The target is a polymerase beta nucleotidyltransferase domain-containing protein.

Target sequence: MELEKLPKSIQDELNIAKEIILTAGAKEIYIFGSIARGDYSDNSDIDLAIIGLEKSKFFHVYGELLEKLRHDIDVIGLDYDNEFSTELKKSGTLIRVA

Starting nanobody, numbered sequentially along the chain: QVQLVESGGGLVQPGRSLRLSCAASGYTGRLHRMAWYRQAPGKQRELVASILSSGFSIYADSVKGRFTISRDNGKNTVYLQMNSLKPEDTAVYYCNVDFLDYWGQGTQVTVSS

Predicted complex (target, then binder):
């Protein structure tokens, strides 16, 4: 996927999200969902998967993303061993963005 | 105080449908994850379906194609549409939010001829 072909509104939002997530100590950030599949519009949800963020910081980061971003978002800890991380590792399309 | 109230269960014949609801109260803001679990007599509680605020949904293999999870973020309410019910779906159904170890009384679903 060529990230520079995404709508500017999504690119700007991804840059904000990367700064928040990396500042909190995460090591890797991926997109998944409709954007990762190439099935997106200017108003598409931004779905993020994160590696290396301490679980104790997750809800603070999630709350900050909800506050700062205008798009609807979801966040999954890929290394948290839950049903979402298991499914994404098994069958999800992930595109690294940080 | 957080409260979870499950409803919609009942006794139905195989092949019929039920729709379960769970209202979560005592939260401010948007819940991240909502889920349905079930527990049959003599069995461990198992995940049936799970959904994130964006609508990203996960289903147990045994219910795929028959059950649909959905949510209303404005009401902090999660739903389970259960179609083509089978006797093996008989269980007490529980909702759960944000992976918390907090459970309501559940709602009984019994599928029997």
């Amino acid at each position: 996927m060529e990230l520079e072909k995404l709508p500017k509104s999504i690119q700007d939002e991804l840059n904000i999200a990367k700064e928040i997530i990396l500042t909190a100590g995460a090591k890797e950030i991926y997109i998944f969902g409709s954007i990762a599949r190439g099935d997106y519009s200017d108003n598409s949800d931004i779905d993020l998967a994160i590696i290396g963020l301490e679980k104790s910081k997750f809800f603070h980061v999630y709350g900050e993303l909800l506050e700062k971003l205008r798009h609807d978002i979801d966040v999954i800890g890929l290394d948290y061993d839950n049903e979402f991380s298991t499914e994404l590792k098994k069958s999800g399309t992930l595109i690294r963005v940080a | 105080q957080v409260q979870l109230v499950e409803s919609g269960g009942g006794l139905v014949q195989p092949g019929r449908s039920l729709r379960l609801s769970c209202a979560a109260s005592g939260y401010t803001g948007r819940l991240h994850r909502m889920a349905w679990y079930r527990q049959a007599p003599g069995k461990q509680r198992e995940l049936v379906a799970s959904i994130l605020s964006s609508g990203f949904s996960i289903y147990a293999d045994s219910v795929k194609g028959r059950f649909t999870i959905s949510r209303d973020n404005g009401k902090n309410t999660v739903y389970l549409q259960m179609n083509s019910l089978k006797p093996e779906d008989t269980a007490v159904y529980y909702c759960n939010v944000d992976f918390l170890d907090y459970w309501g009384q559940g709602t009984q679903v019994t599928v029997s001829s």

All structures and effects described here are computed predictions, unverified by experiment.

## Mutant 1

Under Arg33Asp + Ser53Phe, predicted affinity falls sharply from that of the starting design, the first parent, and no reliable complex emerges. The binder's Arg33 forms a salt bridge with target Glu83, which aspartate would probably repel. Phenylalanine cannot replace the hydrogen bonds from Ser53 to target Tyr62 and Asp74.

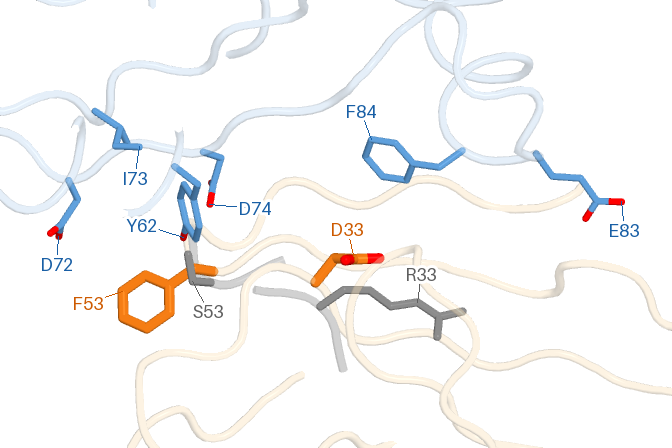
Ser53Phe and Arg33Asp near target Tyr62, Asp74 and Glu83, with old side chains gray, new ones orange and target residues blue. Throughout, dashed lines are the polar contacts of just the one model drawn; the text follows the consensus of the predictions, so the two can differ.

## Mutant 2

With His32Phe + Ser50Tyr, the binder is predicted to hold the target far less firmly, and its placement becomes uncertain. Phenylalanine lacks the nitrogen through which the parent's His32 bonds to the target's Val75 backbone. Tyrosine may also be too large to replace Ser50, which nestles against target Glu83 and Phe84.

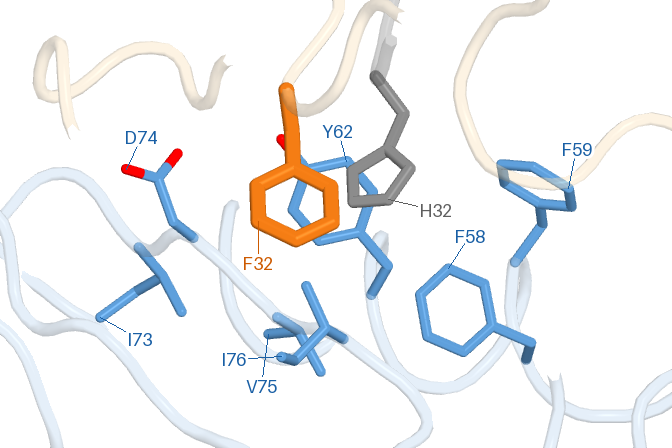
His32Phe beside target Phe58, Phe59, Tyr62 and Val75.

## Mutant 3

Leu31Tyr + His32Asn + Phe56Arg probably makes a much worse binder, with no dependable binding mode. In the parent, Leu31 only grazes target Tyr62, but His32 lies against target Phe58, Phe59 and Tyr62, and Phe56 against target Phe32, Ile76, Phe84 and Leu88. Polar asparagine and charged arginine seem poor partners for these largely hydrophobic patches.

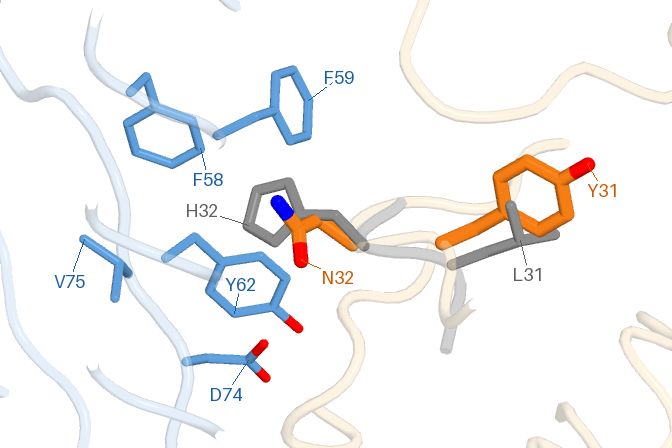
His32Asn and Leu31Tyr overlaid on the parent's pose, near target Phe58, Phe59 and Tyr62.

## Mutant 4

Phe56Trp + Phe99Tyr produces much tighter predicted binding than the parent. Trp56 keeps target Phe32 and Phe84 but lets go of Ile76 and Leu88. Tyr99 stays against target Asn82 and Glu83, leaves Phe84, and gains a hydrogen bond to Glu83.

Elsewhere, the binder's Arg33 loses target Phe84, and Ser53 and Ser54 give up some hydrogen bonding to target Asp74. The broader ring at 56 or the new hydroxyl at 99 may outweigh these losses, though the contacts alone do not explain so large a gain. This mutant becomes the parent.

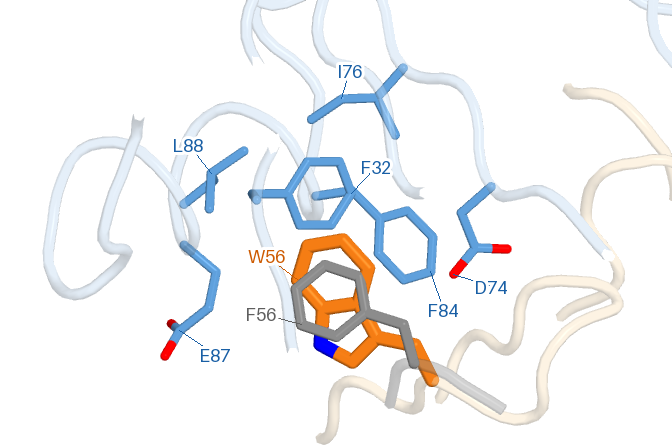
Phe56Trp among target Phe32, Ile76, Phe84 and Leu88.

## Mutant 5

After Trp56Tyr + Asp98Tyr, modelled binding deteriorates greatly. Tyr56 keeps target Phe32 and Phe84 and adds Leu88, but Tyr98 only brushes target Phe59, where Asp98 was packed, and Tyr80. The binder shifts, with Ser53 gaining hydrogen bonds to target Asp74 while Arg33 and Ser50 lose their hold on target Glu83. That lost anchor plausibly costs more than the new contacts return.

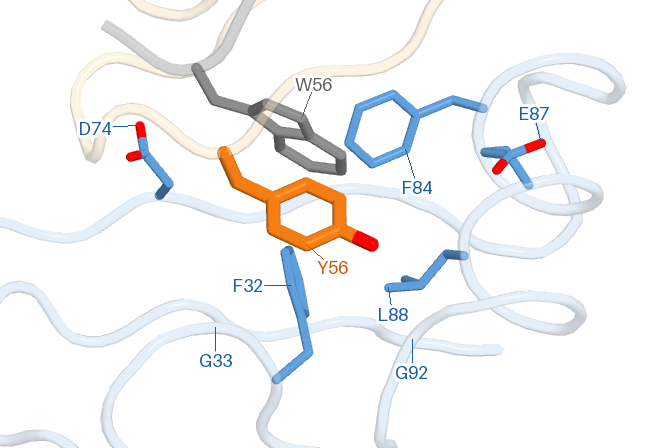
Trp56Tyr near target Phe32, Phe84 and Leu88.

## Mutant 6

When it comes to Leu31Phe + Tyr99Pro, predicted binding gets far worse, and the model cannot settle on a complex. The parent's Leu31 is peripheral, whereas Tyr99 contacts target Asn82 and hydrogen-bonds to Glu83. Proline has neither the reach nor the hydroxyl, and may distort CDR3.

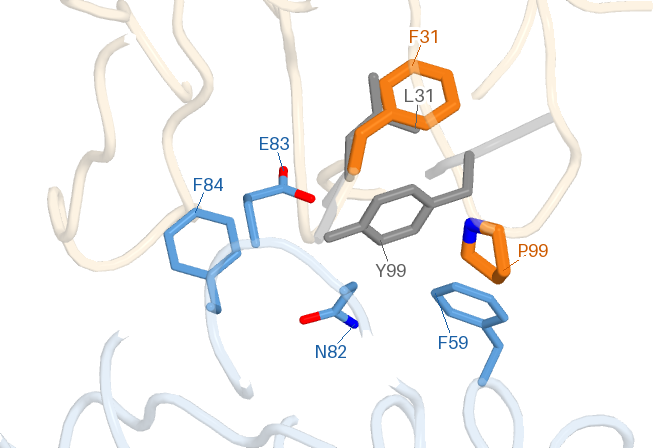
Tyr99Pro and Leu31Phe overlaid on the parent's pose, near target Phe59, Asn82 and Glu83.

## Mutant 7

Under Trp56Arg + Asp98Phe + Tyr99Phe, computed affinity drops steeply, leaving no trustworthy pose. Arginine brings a charge to where Trp56 meets target Phe32 and Phe84, phenylalanine at 98 adds bulk beside target Phe59, and phenylalanine at 99 cannot hydrogen-bond to target Glu83. The starting design docks with Phe99, so that reversion alone seems an unlikely cause.

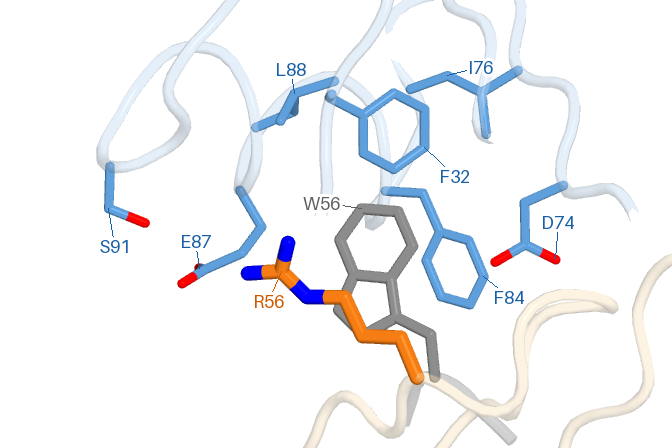
Trp56Arg overlaid on the parent's pose, near target Phe32, Phe84 and Leu88.

## Mutant 8

With Arg33Tyr + Ile51Asn, the binder is expected to grip less firmly. Tyr33 trades the salt bridge with target Glu83 for a hydrogen bond and packing against Glu83 and Phe84. Asn51, like isoleucine, hardly reaches target Phe84.

Target Phe59 passes from the binder's His32 and Asp98 to Tyr27 and Leu31, His32 gains a bond to target Asp74, and Ile58 loses target Glu87. The missing charge pair may explain the decline, although asparagine could also unsettle the base of CDR2.

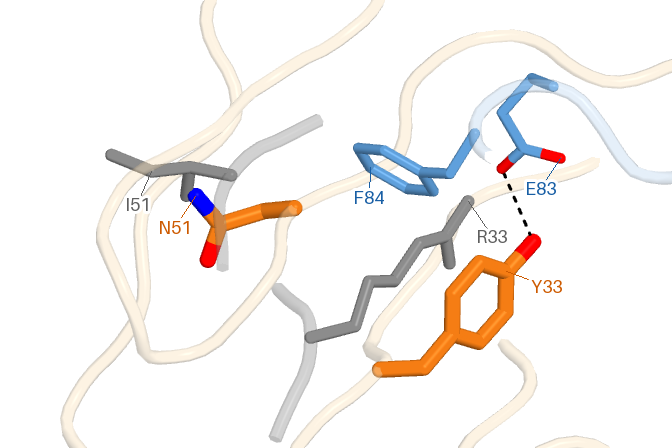
Arg33Tyr and Ile51Asn near target Glu83 and Phe84.

## Mutant 9

His32Trp + Ile58Lys is probably a far weaker binder, and its docking is unresolved. Tryptophan may crowd the target's Phe58, Phe59 and Tyr62, where His32 fits. Lysine might seem suited to target Glu83 and Glu87, but the parent's Ile58 also covers target Phe84, which may prefer a nonpolar neighbor.

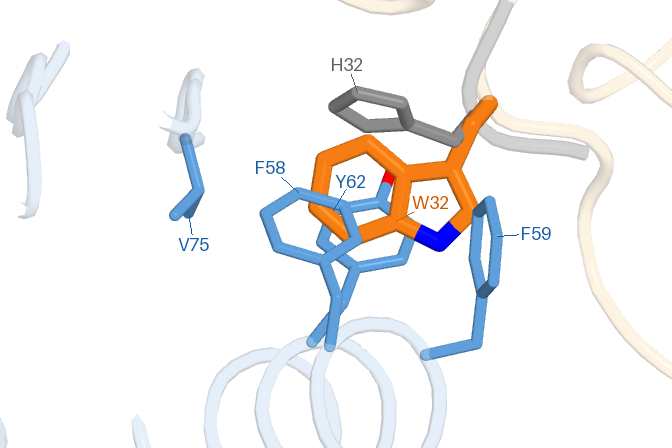
His32Trp overlaid on the parent's pose, beside target Phe58, Phe59 and Tyr62.

## Mutant 10

Compared with the parent, His32Leu + Ser54Thr + Ile58Leu yields tighter predicted binding. Leu32 retains target Phe58, Phe59 and Tyr62 without the hydrogen bond to Val75, so that bond appears dispensable. Leu58 keeps isoleucine's contacts with target Glu83, Phe84 and Glu87.

Thr54 preserves serine's hydrogen bond to target Asp74, adds another through its backbone, and packs against target Asp45, Asp72, Ile73 and Asp74. The binder's Ser53 gains bonds to target Ile73 and Asp74, and Arg30 forms a salt bridge with target Asp72. A closer fit along this acidic stretch is a plausible explanation, though no change is tested alone. All three carry forward into the new parent.

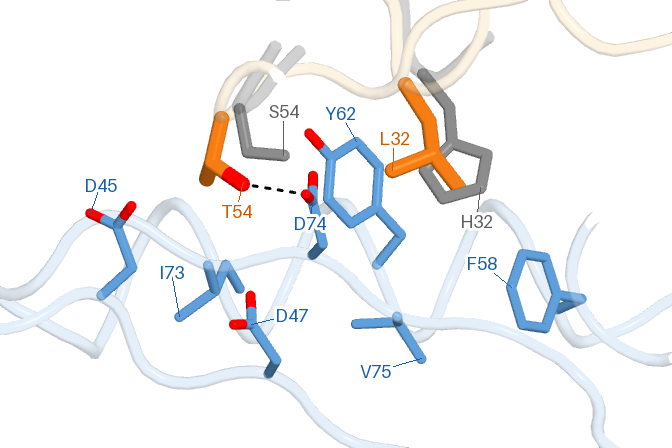
His32Leu and Ser54Thr near target Asp45, Phe58, Tyr62, Ile73 and Asp74.

## Mutant 11

Predicted binding after Arg33Leu + Ser53Leu + Asp98Tyr deteriorates badly, with no credible complex. Leucine side chains can supply neither Arg33's salt bridge to target Glu83 nor Ser53's hydroxyl near target Tyr62, Ile73 and Asp74. Tyrosine at 98, beside target Phe59, again appears in a weaker design.

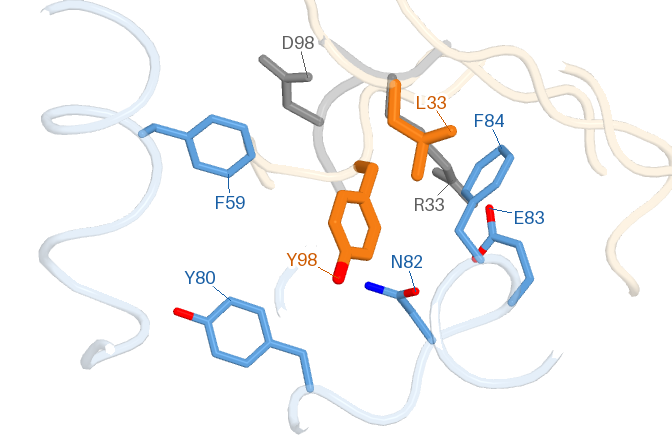
Asp98Tyr and Arg33Leu overlaid on the parent's pose, near target Phe59, Tyr80 and Glu83.

## Mutant 12

For Arg33Asp + Ser50Arg + Leu52Ile, modelled binding gets much worse, and the binder finds no clear seat. Moving the positive charge from 33 to 50 does not rescue the approach to target Glu83, perhaps because arginine overfills serine's space while aspartate repels the glutamate. Isoleucine also reshapes the side chain that touches target Asp74 and Phe84.

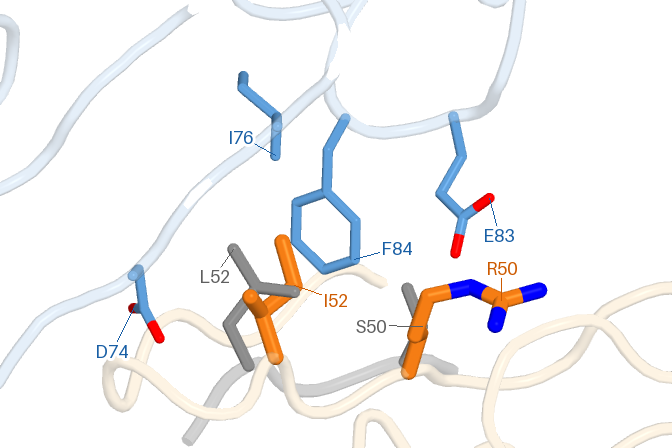
Ser50Arg and Leu52Ile overlaid on the parent's pose, near target Asp74, Glu83 and Phe84.

## Mutant 13

Under Leu31Ser + Tyr99Lys, expected affinity plunges and the pose becomes doubtful. Lysine could in principle pair with target Glu83, but lacks the ring that Tyr99 sets against it and Asn82. The parent's Leu31 scarcely meets target Tyr62, though it may help shape CDR1.

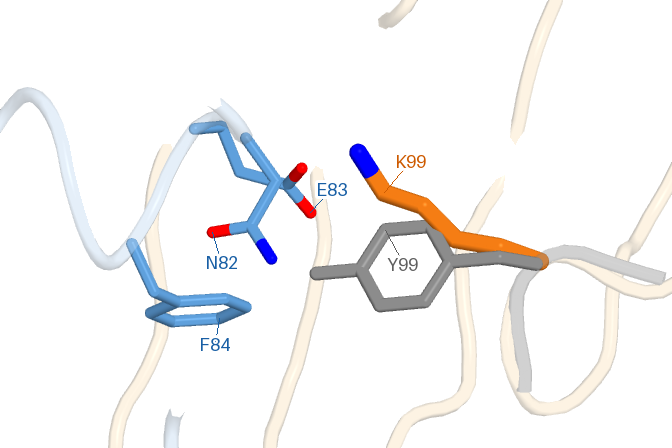
Tyr99Lys overlaid on the parent's pose, near target Asn82, Glu83 and Phe84.

## Mutant 14

With Leu52Phe + Trp56Phe + Leu58His, the predicted hold is far looser, and no convincing complex forms. All three parent residues touch target Phe84, and Trp56 now also reaches target Phe32, Glu87 and Leu88. Since the starting design accommodates Phe56, extra bulk at 52 or polarity at 58 seems the likelier disruption.

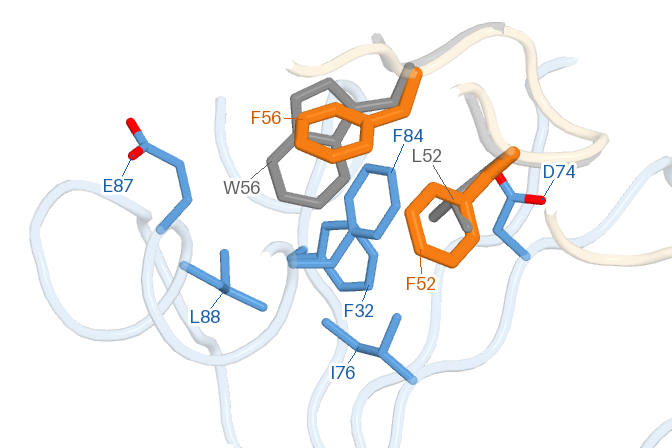
Trp56Phe and Leu52Phe overlaid on the parent's pose, near target Phe32, Asp74, Phe84 and Leu88.

## Mutant 15

Leu32Trp + Arg33Ile + Thr54Lys likely gives a much poorer binder, which the model cannot place reliably. Tryptophan again adds bulk beside target Phe58, Phe59 and Tyr62, and isoleucine removes the charge facing target Glu83. Lysine complements the target's aspartates near Thr54 in charge, but may be too long and lacks the hydroxyl that bonds to Asp74.

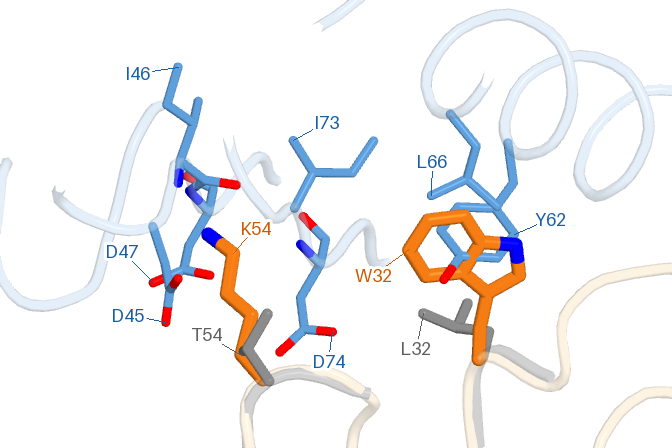
Thr54Lys and Leu32Trp overlaid on the parent's pose, near target Asp45, Tyr62 and Asp74.

## Mutant 16

Ser50Gly + Thr54Ser + Leu58Pro produces far looser predicted binding than the parent, with no well-defined pose. Glycine drops Ser50's hydrogen bond to target Glu83, and proline may bend the strand that holds Leu58 against target Glu83, Phe84 and Glu87. Serine at 54, facing target Asp74, is tolerated in earlier parents and is probably the mildest change.

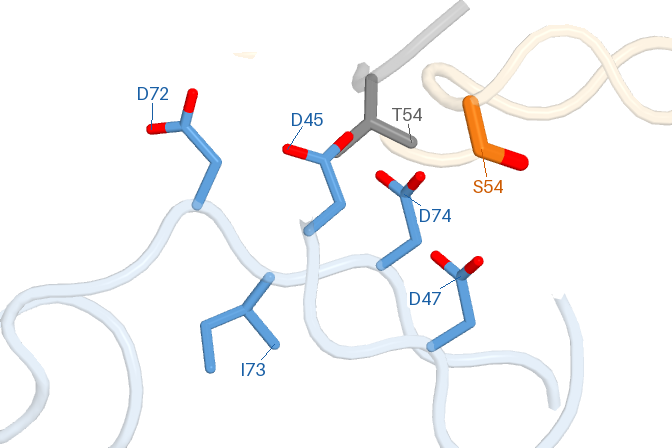
Thr54Ser near target Asp45, Asp72, Ile73 and Asp74.

## What the predictions favor

The best design is mutant 10, carrying His32Leu + Ser54Thr + Phe56Trp + Ile58Leu + Phe99Tyr, and it is predicted to bind far better than the starting nanobody.

Final sequence: QVQLVESGGGLVQPGRSLRLSCAASGYTGRLLRMAWYRQAPGKQRELVASILSTGWSLYADSVKGRFTISRDNGKNTVYLQMNSLKPEDTAVYYCNVDYLDYWGQGTQVTVSS

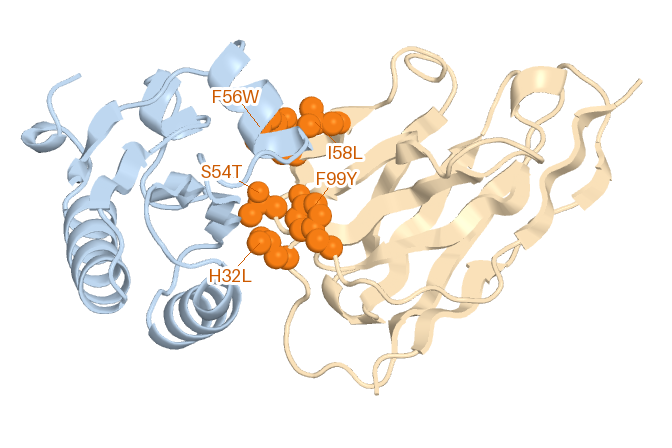
The final complex, with the target pale blue, the binder pale orange and side chains that differ from the start as orange spheres.

The predictions favor a binder that anchors two acidic sites and covers the neighboring aromatic patches. Target Glu83 is best met by a positive charge at binder position 33, a small hydroxyl at 50 and a tyrosine at 99. The target stretch from Asp72 to Asp74 suits the hydroxyls of Ser53 and Thr54, supported by Arg30.

Around target Phe84, the favored arrangement is a broad aromatic at binder position 56, also reaching target Phe32 and Leu88, flanked by leucines at 52 and 58. Target Phe58, Phe59 and Tyr62 suit a medium-sized, nonpolar side chain such as leucine at binder position 32, with Asp98 resting against Phe59.

Because changes always come in combination, these preferences remain inferences. The modelled results argue against removing Arg33, enlarging 50 or 53, placing bulky aromatics at 32 or 98, and putting proline at 58 or 99. They also discourage adding positive charges at 54, 56, 58 or 99 merely because the target is acidic nearby.